The starting design is a 119-residue nanobody that sits against a mostly helical face of its target, an HTH gntR-type domain-containing protein. All structures and binding outcomes here come from computational prediction, not from measurement.

Target sequence: MNIAWNDSAPIYRQLKDKVVAMMLDGDLKAGEALPSVRQIAAEYQLNPITVSRAYQELADEELVEKRRGLGMYVTEGAREKLLASERDRFLKEEWPLVVERIQRLGLDFQKLVDRADKENK

Starting nanobody: QWQLVESGGGLVQAGGSLRLSCTASGFTFSKLILGWYRQTAGNEREWVAFISPDGDPDYADSVKGRFTISRDNAKNTVYLQMNSLKPEDTAVYYCAADSPDDEAGREYWGQGTPVTVSS

Computed backbone of the complex, before any changes:
């Protein structure tokens, strides 16, 4: 797990966001183990309680589950749950702001779609 | 106002036992992640153990099998039962907490309780 820390958010949140990104990207799949709290704390010189908080928040959201004596594991359906949540948030909160700006700038939606397809090629 | 107060430290012979206590106030105790740390002079604070809100513990390799962390939510208290003590366990022991109600992720620390293990 590779993490570059910044000052924009607390460490426990940055760690949580990195794990979420790995689940969305498919780098961490259902049934796979997260690195242990001790392993992460040692690698990044973090307080184990801070790492444990990030893991506890993921567990509270049912994205990981504790397997007694074995550690934290990605739950079945975690990625699908995350995708649904992220799509909903994007469409309800982010997309309207983008649409407003596109209209304010007088941009053509179809030209923007065509430009995006060209950039992906 | 929050408070973490350790007690139970003292002098003990090698092979002996001590139980440390830490009483917390100003928190929703059942939500806390709680831990014990220790520090010797001139060294960094070393993690010893933590316990989740659900009561699941984890330990540093150096104390695993000898130390037991536990919590009593009714008494707002976390314990560290230290058995088979060795001279290298001599340190000041600190209680620590992380509260989910603190969005900034501050770590809360007690004042420490000294433990001396004589050979």

Numbering runs sequentially along each chain, without an antibody scheme. The binder's Ile33, Tyr37, Trp47 and Phe50 cover the surface around target Pro48, Ile49 and Ser52. Its CDR3 loop holds target Arg53 through backbone hydrogen bonds and a salt bridge from Asp98, while other binder aspartates pair with target Arg38 and Lys66. Each design is compared with the baseline, the best design so far, which is initially this one.

Q: Does P53L make the binder–target association less stable?

A: No, predicted stability is about the same. Binder Pro53, in CDR2, only grazes target Gln56, and leucine rests against it more fully. The added contact brings no evident gain, so proline stays.

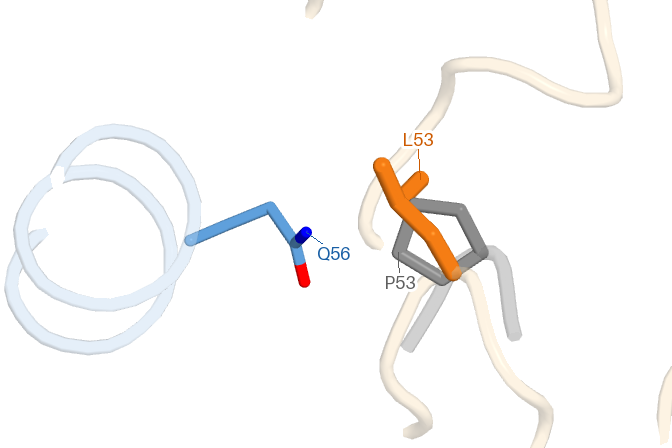
P53L beside target Gln56, with the old side chain gray, the new one orange and the target's residues blue. These views use one predicted model apiece and draw its polar contacts as dashes; the description keeps to bonds found in a majority of the models.

Q: Does D54Q compromise binding?

A: Yes, predicted binding is severely compromised. Binder Asp54, in CDR2, makes only slight contact with target Gln56, yet the glutamine design cannot be placed reliably. That contact does not explain the loss, though removing negative charge from a loop facing target Lys66 may matter.

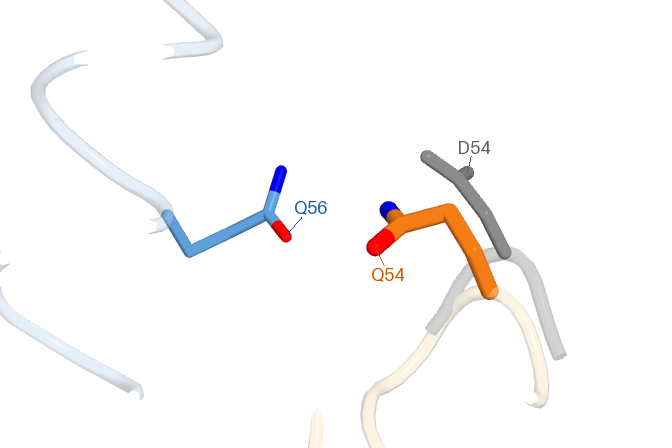
D54Q shown with target Gln56.

Q: Does D102L reduce the binder's affinity for the target?

A: Yes, it greatly reduces predicted affinity. Binder Asp102, in CDR3, has a backbone hydrogen bond with target Arg53, and with leucine the binding arrangement becomes uncertain. Aspartate may help shape the loop so that this bond can form.

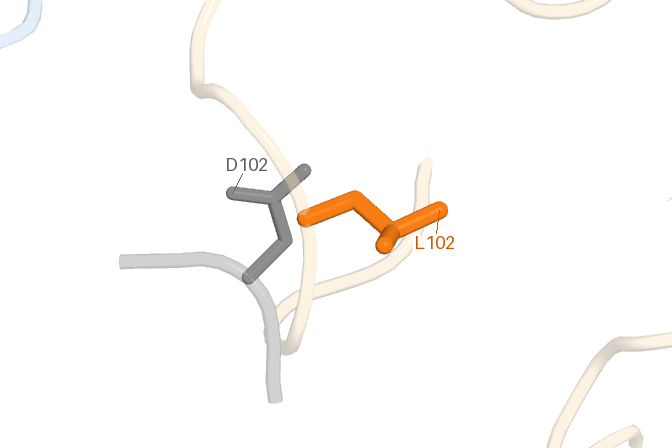
D102L, with no target residue near enough to draw.

Q: Is D102E likely to strengthen binding?

A: No, it is predicted to weaken it sharply. Glutamate keeps the charge and adds a methylene, but the backbone link to target Arg53 again gives way to an uncertain complex. Together with the leucine result, this suggests that the loop depends on aspartate's particular geometry, and that charge alone is insufficient.

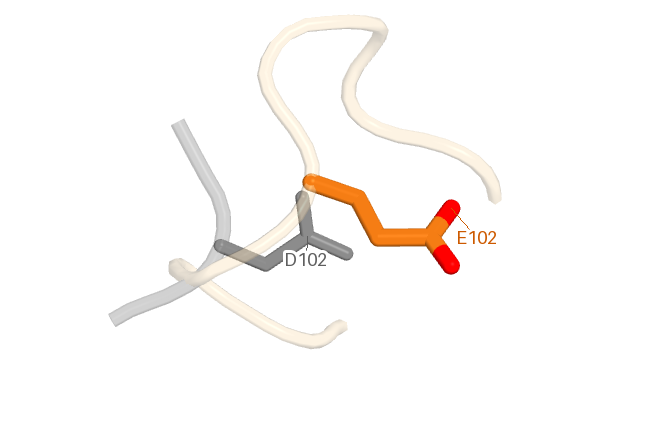
D102E, with no target residue within drawing range.

Q: Would G105M leave the nanobody binding any differently from the baseline?

A: Yes, it is expected to bind more weakly. Binder Gly105, in CDR3, lightly brushes target Tyr12 and Arg53, and the methionine design finds no dependable fit. A side chain may crowd this spot or restrict a backbone shape that glycine allows.

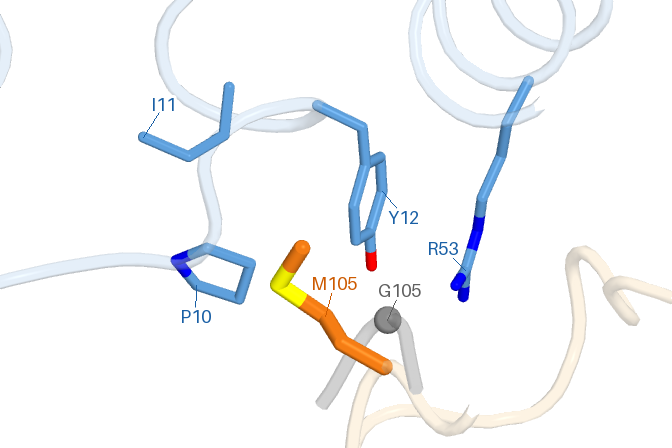
G105M among target Pro10, Ile11, Tyr12 and Arg53.

Q: Which binds the target more tightly, the E103S design or the baseline?

A: The baseline does, in the prediction. Binder Glu103, in CDR3, has a backbone hydrogen bond with target Tyr12, and serine leaves the binder's placement in doubt. Serine could make the same backbone bond, so the cause is unclear, but glutamate's charge or length may support the loop.

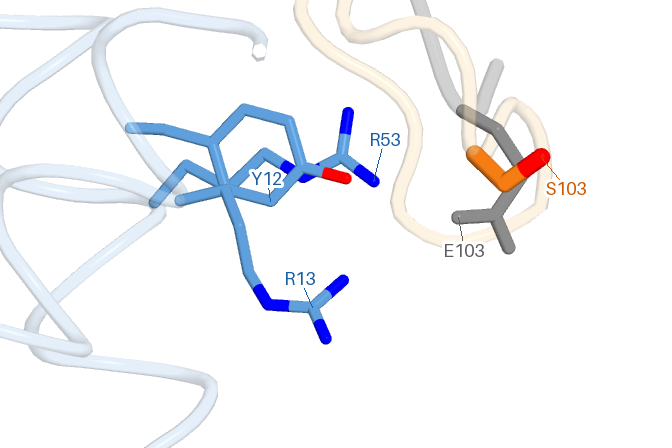
E103S with target Tyr12, Arg13 and Arg53.

Q: Does P100W make the association less stable?

A: Yes, the modelled association becomes far less stable. Binder Pro100, in CDR3, offers its backbone to target Arg53 for a hydrogen bond, and no trustworthy arrangement emerges with tryptophan. Its broad, rigid rings may be hard to accommodate against the target helix.

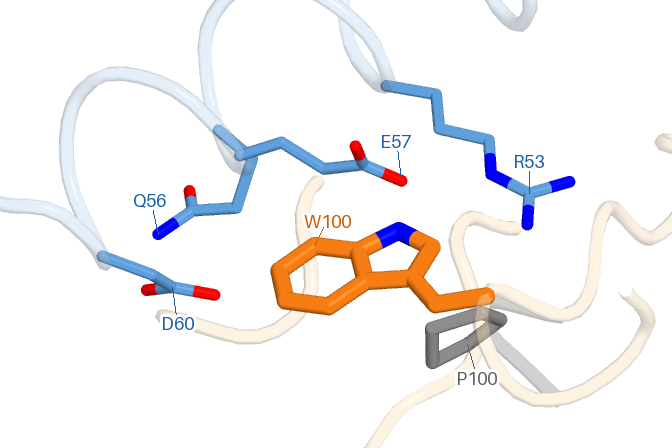
P100W with target Arg53, Gln56, Glu57 and Asp60.

Q: Is binding compromised by I33G?

A: Yes, predicted binding suffers heavily. Binder Ile33, in CDR1, nestles against target Ile49, Ser52 and Arg53, whereas the glycine design has no well-defined position on the target. Removing the side chain probably leaves a hollow in the middle of the interface.

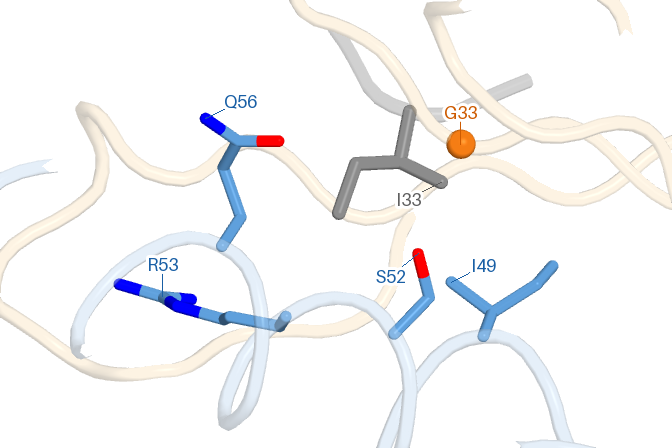
I33G with target Ile49, Ser52, Arg53 and Gln56.

Q: Does G35K lower the binder's affinity?

A: Yes, computed affinity falls steeply. Binder Gly35, in CDR1, lies just within reach of target Ile49, and with lysine the complex is no longer predicted reliably. A long, charged side chain probably has neither room nor a compensating partner beside this hydrophobic residue.

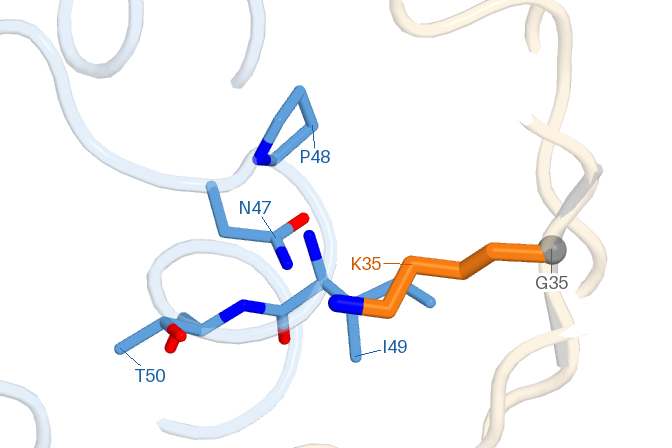
G35K laid onto the earlier design's pose, with target Asn47, Pro48, Ile49 and Thr50.

Q: Is I33L likely to strengthen binding?

A: No, it is expected to weaken it greatly. Leucine matches isoleucine in size and hydrophobicity, yet the fit against target Ile49, Ser52 and Arg53 is not convincingly reproduced. Since glycine also fares poorly, the site appears to need both bulk and isoleucine's branching close to the backbone.

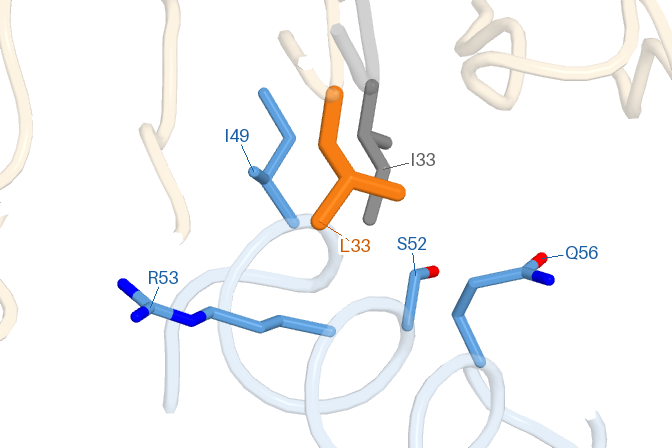
I33L with target Ile49, Ser52, Arg53 and Gln56.

Q: Would S52D change how well the nanobody binds, relative to the baseline?

A: Yes, it is predicted to bind more strongly. Binder Ser52, in CDR2, only skims target Gln56 and Lys66, whereas aspartate forms a salt bridge with that lysine. Binder Phe50 also gains contact with target Ile49, and binder Asp56 gains a salt bridge with target Arg68. The extra negative charge seems to suit this basic patch, and S52D joins the baseline.

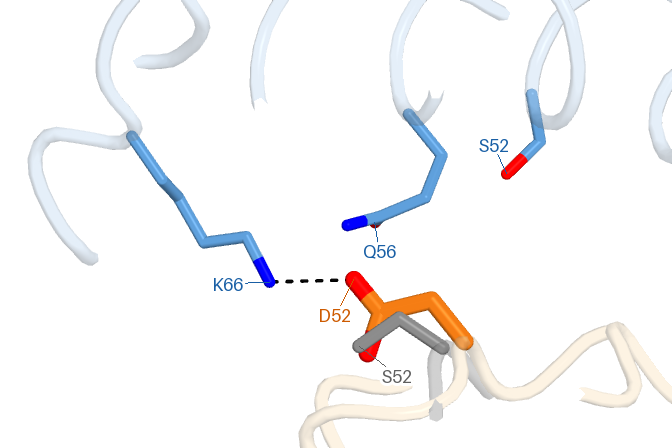
Binder mutation S52D with target Ser52, Gln56 and Lys66.

Q: Between the S99M design and the baseline, which binds more tightly?

A: The baseline, by a wide predicted margin. Binder Ser99, in CDR3, has a backbone hydrogen bond with target Arg53, and methionine leaves the docking unresolved. The larger side chain may distort the stretch of loop that holds the arginine.

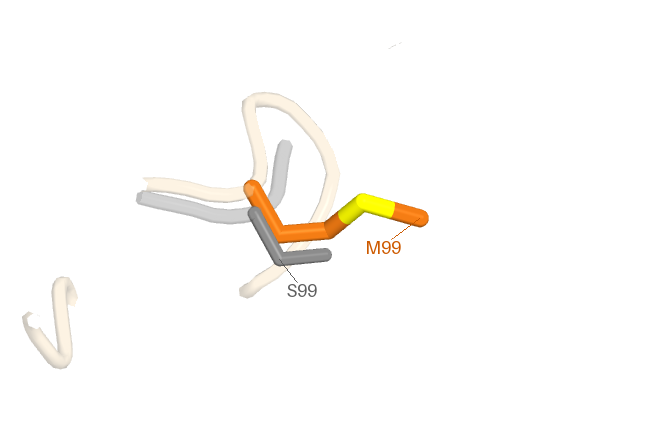
S99M, with no target residue close enough to show.

Q: Does P100M destabilize the association?

A: No, the modelled association becomes more stable. Where binder Pro100 contributes a backbone hydrogen bond with target Arg53, methionine lies along target Arg53, Gln56 and Glu57. Its slender, flexible chain can probably follow their carbon stems in a way tryptophan cannot. P100M is carried forward with S52D.

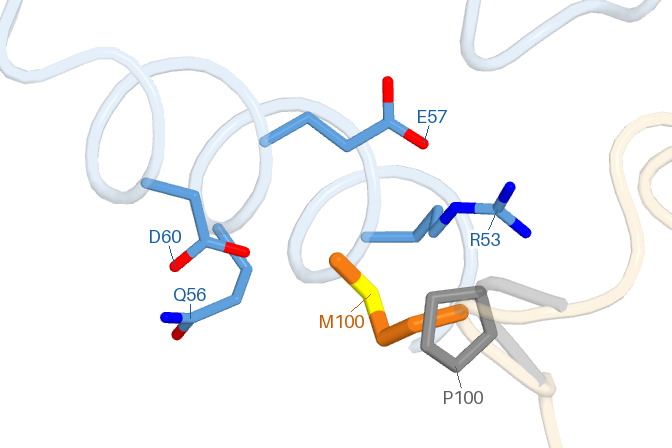
P100M with target Arg53, Gln56, Glu57 and Asp60.

Q: Does M100S compromise binding?

A: Yes, predicted binding is much weaker. Serine makes a backbone hydrogen bond with target Arg53 but gives up methionine's side-chain contact with target Arg53, Gln56 and Glu57. This supports the idea that methionine helps by covering the helix surface, and it stays in the baseline.

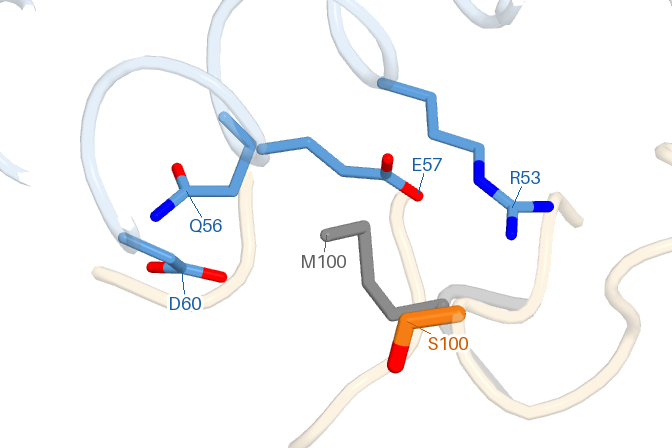
M100S with target Arg53, Gln56, Glu57 and Asp60.

Q: Does G105Y reduce affinity for the target?

A: Yes, it cuts predicted affinity sharply. In place of glycine's faint contact with target Tyr12 and Arg53, tyrosine presses against target Pro10, Tyr12 and Thr50 and hydrogen-bonds to Thr50. Elsewhere, binder Pro53 loses its packing against target Gln56, as does binder Asp56 against target Lys66. As with methionine here, added bulk may disturb how the whole binder sits, outweighing any local gain.

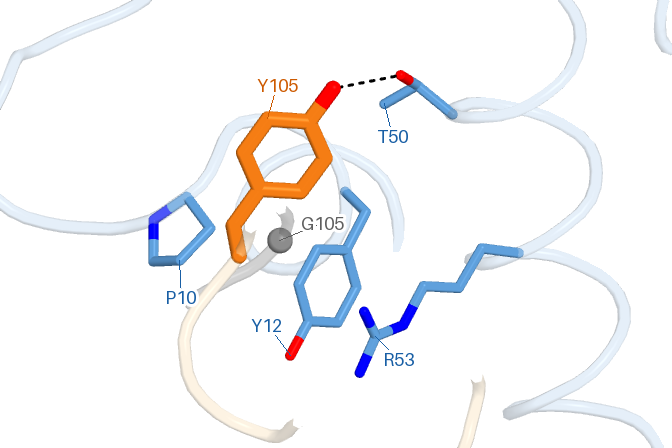
G105Y with target Pro10, Tyr12, Thr50 and Arg53.

Q: Is D98V likely to strengthen binding?

A: Yes, stronger binding is predicted. Binder Asp98, in CDR3, lies against target Ile49 and Arg53 and forms a salt bridge with the arginine. Valine keeps both neighbours and gives up the bridge. A nonpolar group probably suits Ile49 and the arginine's stem better, since burying a carboxylate can cost more than its salt bridge repays. D98V is kept.

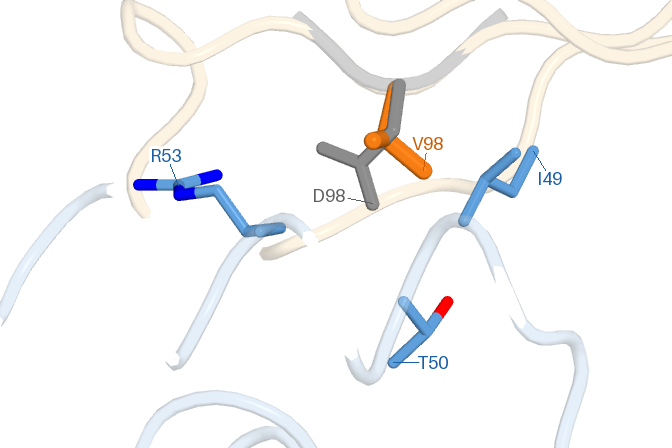
D98V with target Ile49, Thr50 and Arg53.

The best design overall is S52D+D98V+P100M. It is predicted to bind far better than the start, and its interface is modelled with confidence.

Final nanobody: QWQLVESGGGLVQAGGSLRLSCTASGFTFSKLILGWYRQTAGNEREWVAFIDPDGDPDYADSVKGRFTISRDNAKNTVYLQMNSLKPEDTAVYYCAAVSMDDEAGREYWGQGTPVTVSS

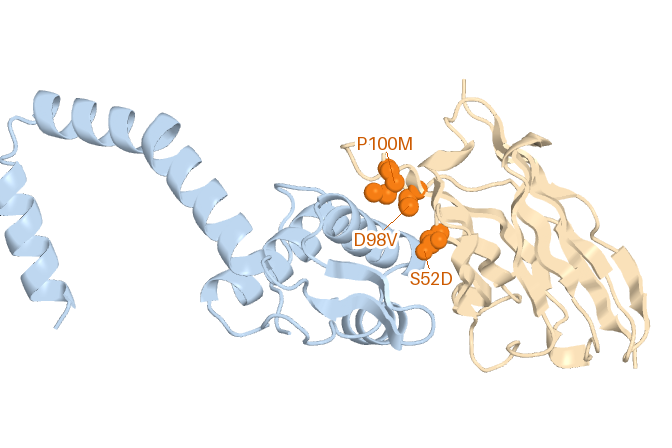
The whole final complex, with the target pale blue, the binder pale orange and the side chains that differ from the start as orange spheres.

The predictions favor a closely fitted hydrophobic centre over target Pro48, Ile49 and the stem of Arg53. The binder supplies it with isoleucine at 33, valine at 98 and the aromatic Tyr37, Trp47 and Phe50, while a flexible methionine at 100 extends the cover to target Gln56 and Glu57.

Around that centre they favor acidic side chains facing basic ones. In the final model, binder Asp52, Asp54 and Asp56 gather at target Lys66, Asp56 also reaches target Arg68, and binder Asp61 pairs with target Arg38. CDR3 makes backbone hydrogen bonds with target Arg53 and Tyr12, and does best with binder Ser99, Asp102 and Glu103 retained. Binder Glu107 adds hydrogen bonds to target Asn47 and Thr50.

The predictions disfavor large side chains at binder Gly35 and Gly105, a small residue or a bulky ring at 100, and neutralizing Asp54. Even conservative swaps, such as leucine at 33 or glutamate at 102, are best avoided, as these positions appear to depend on exact shape.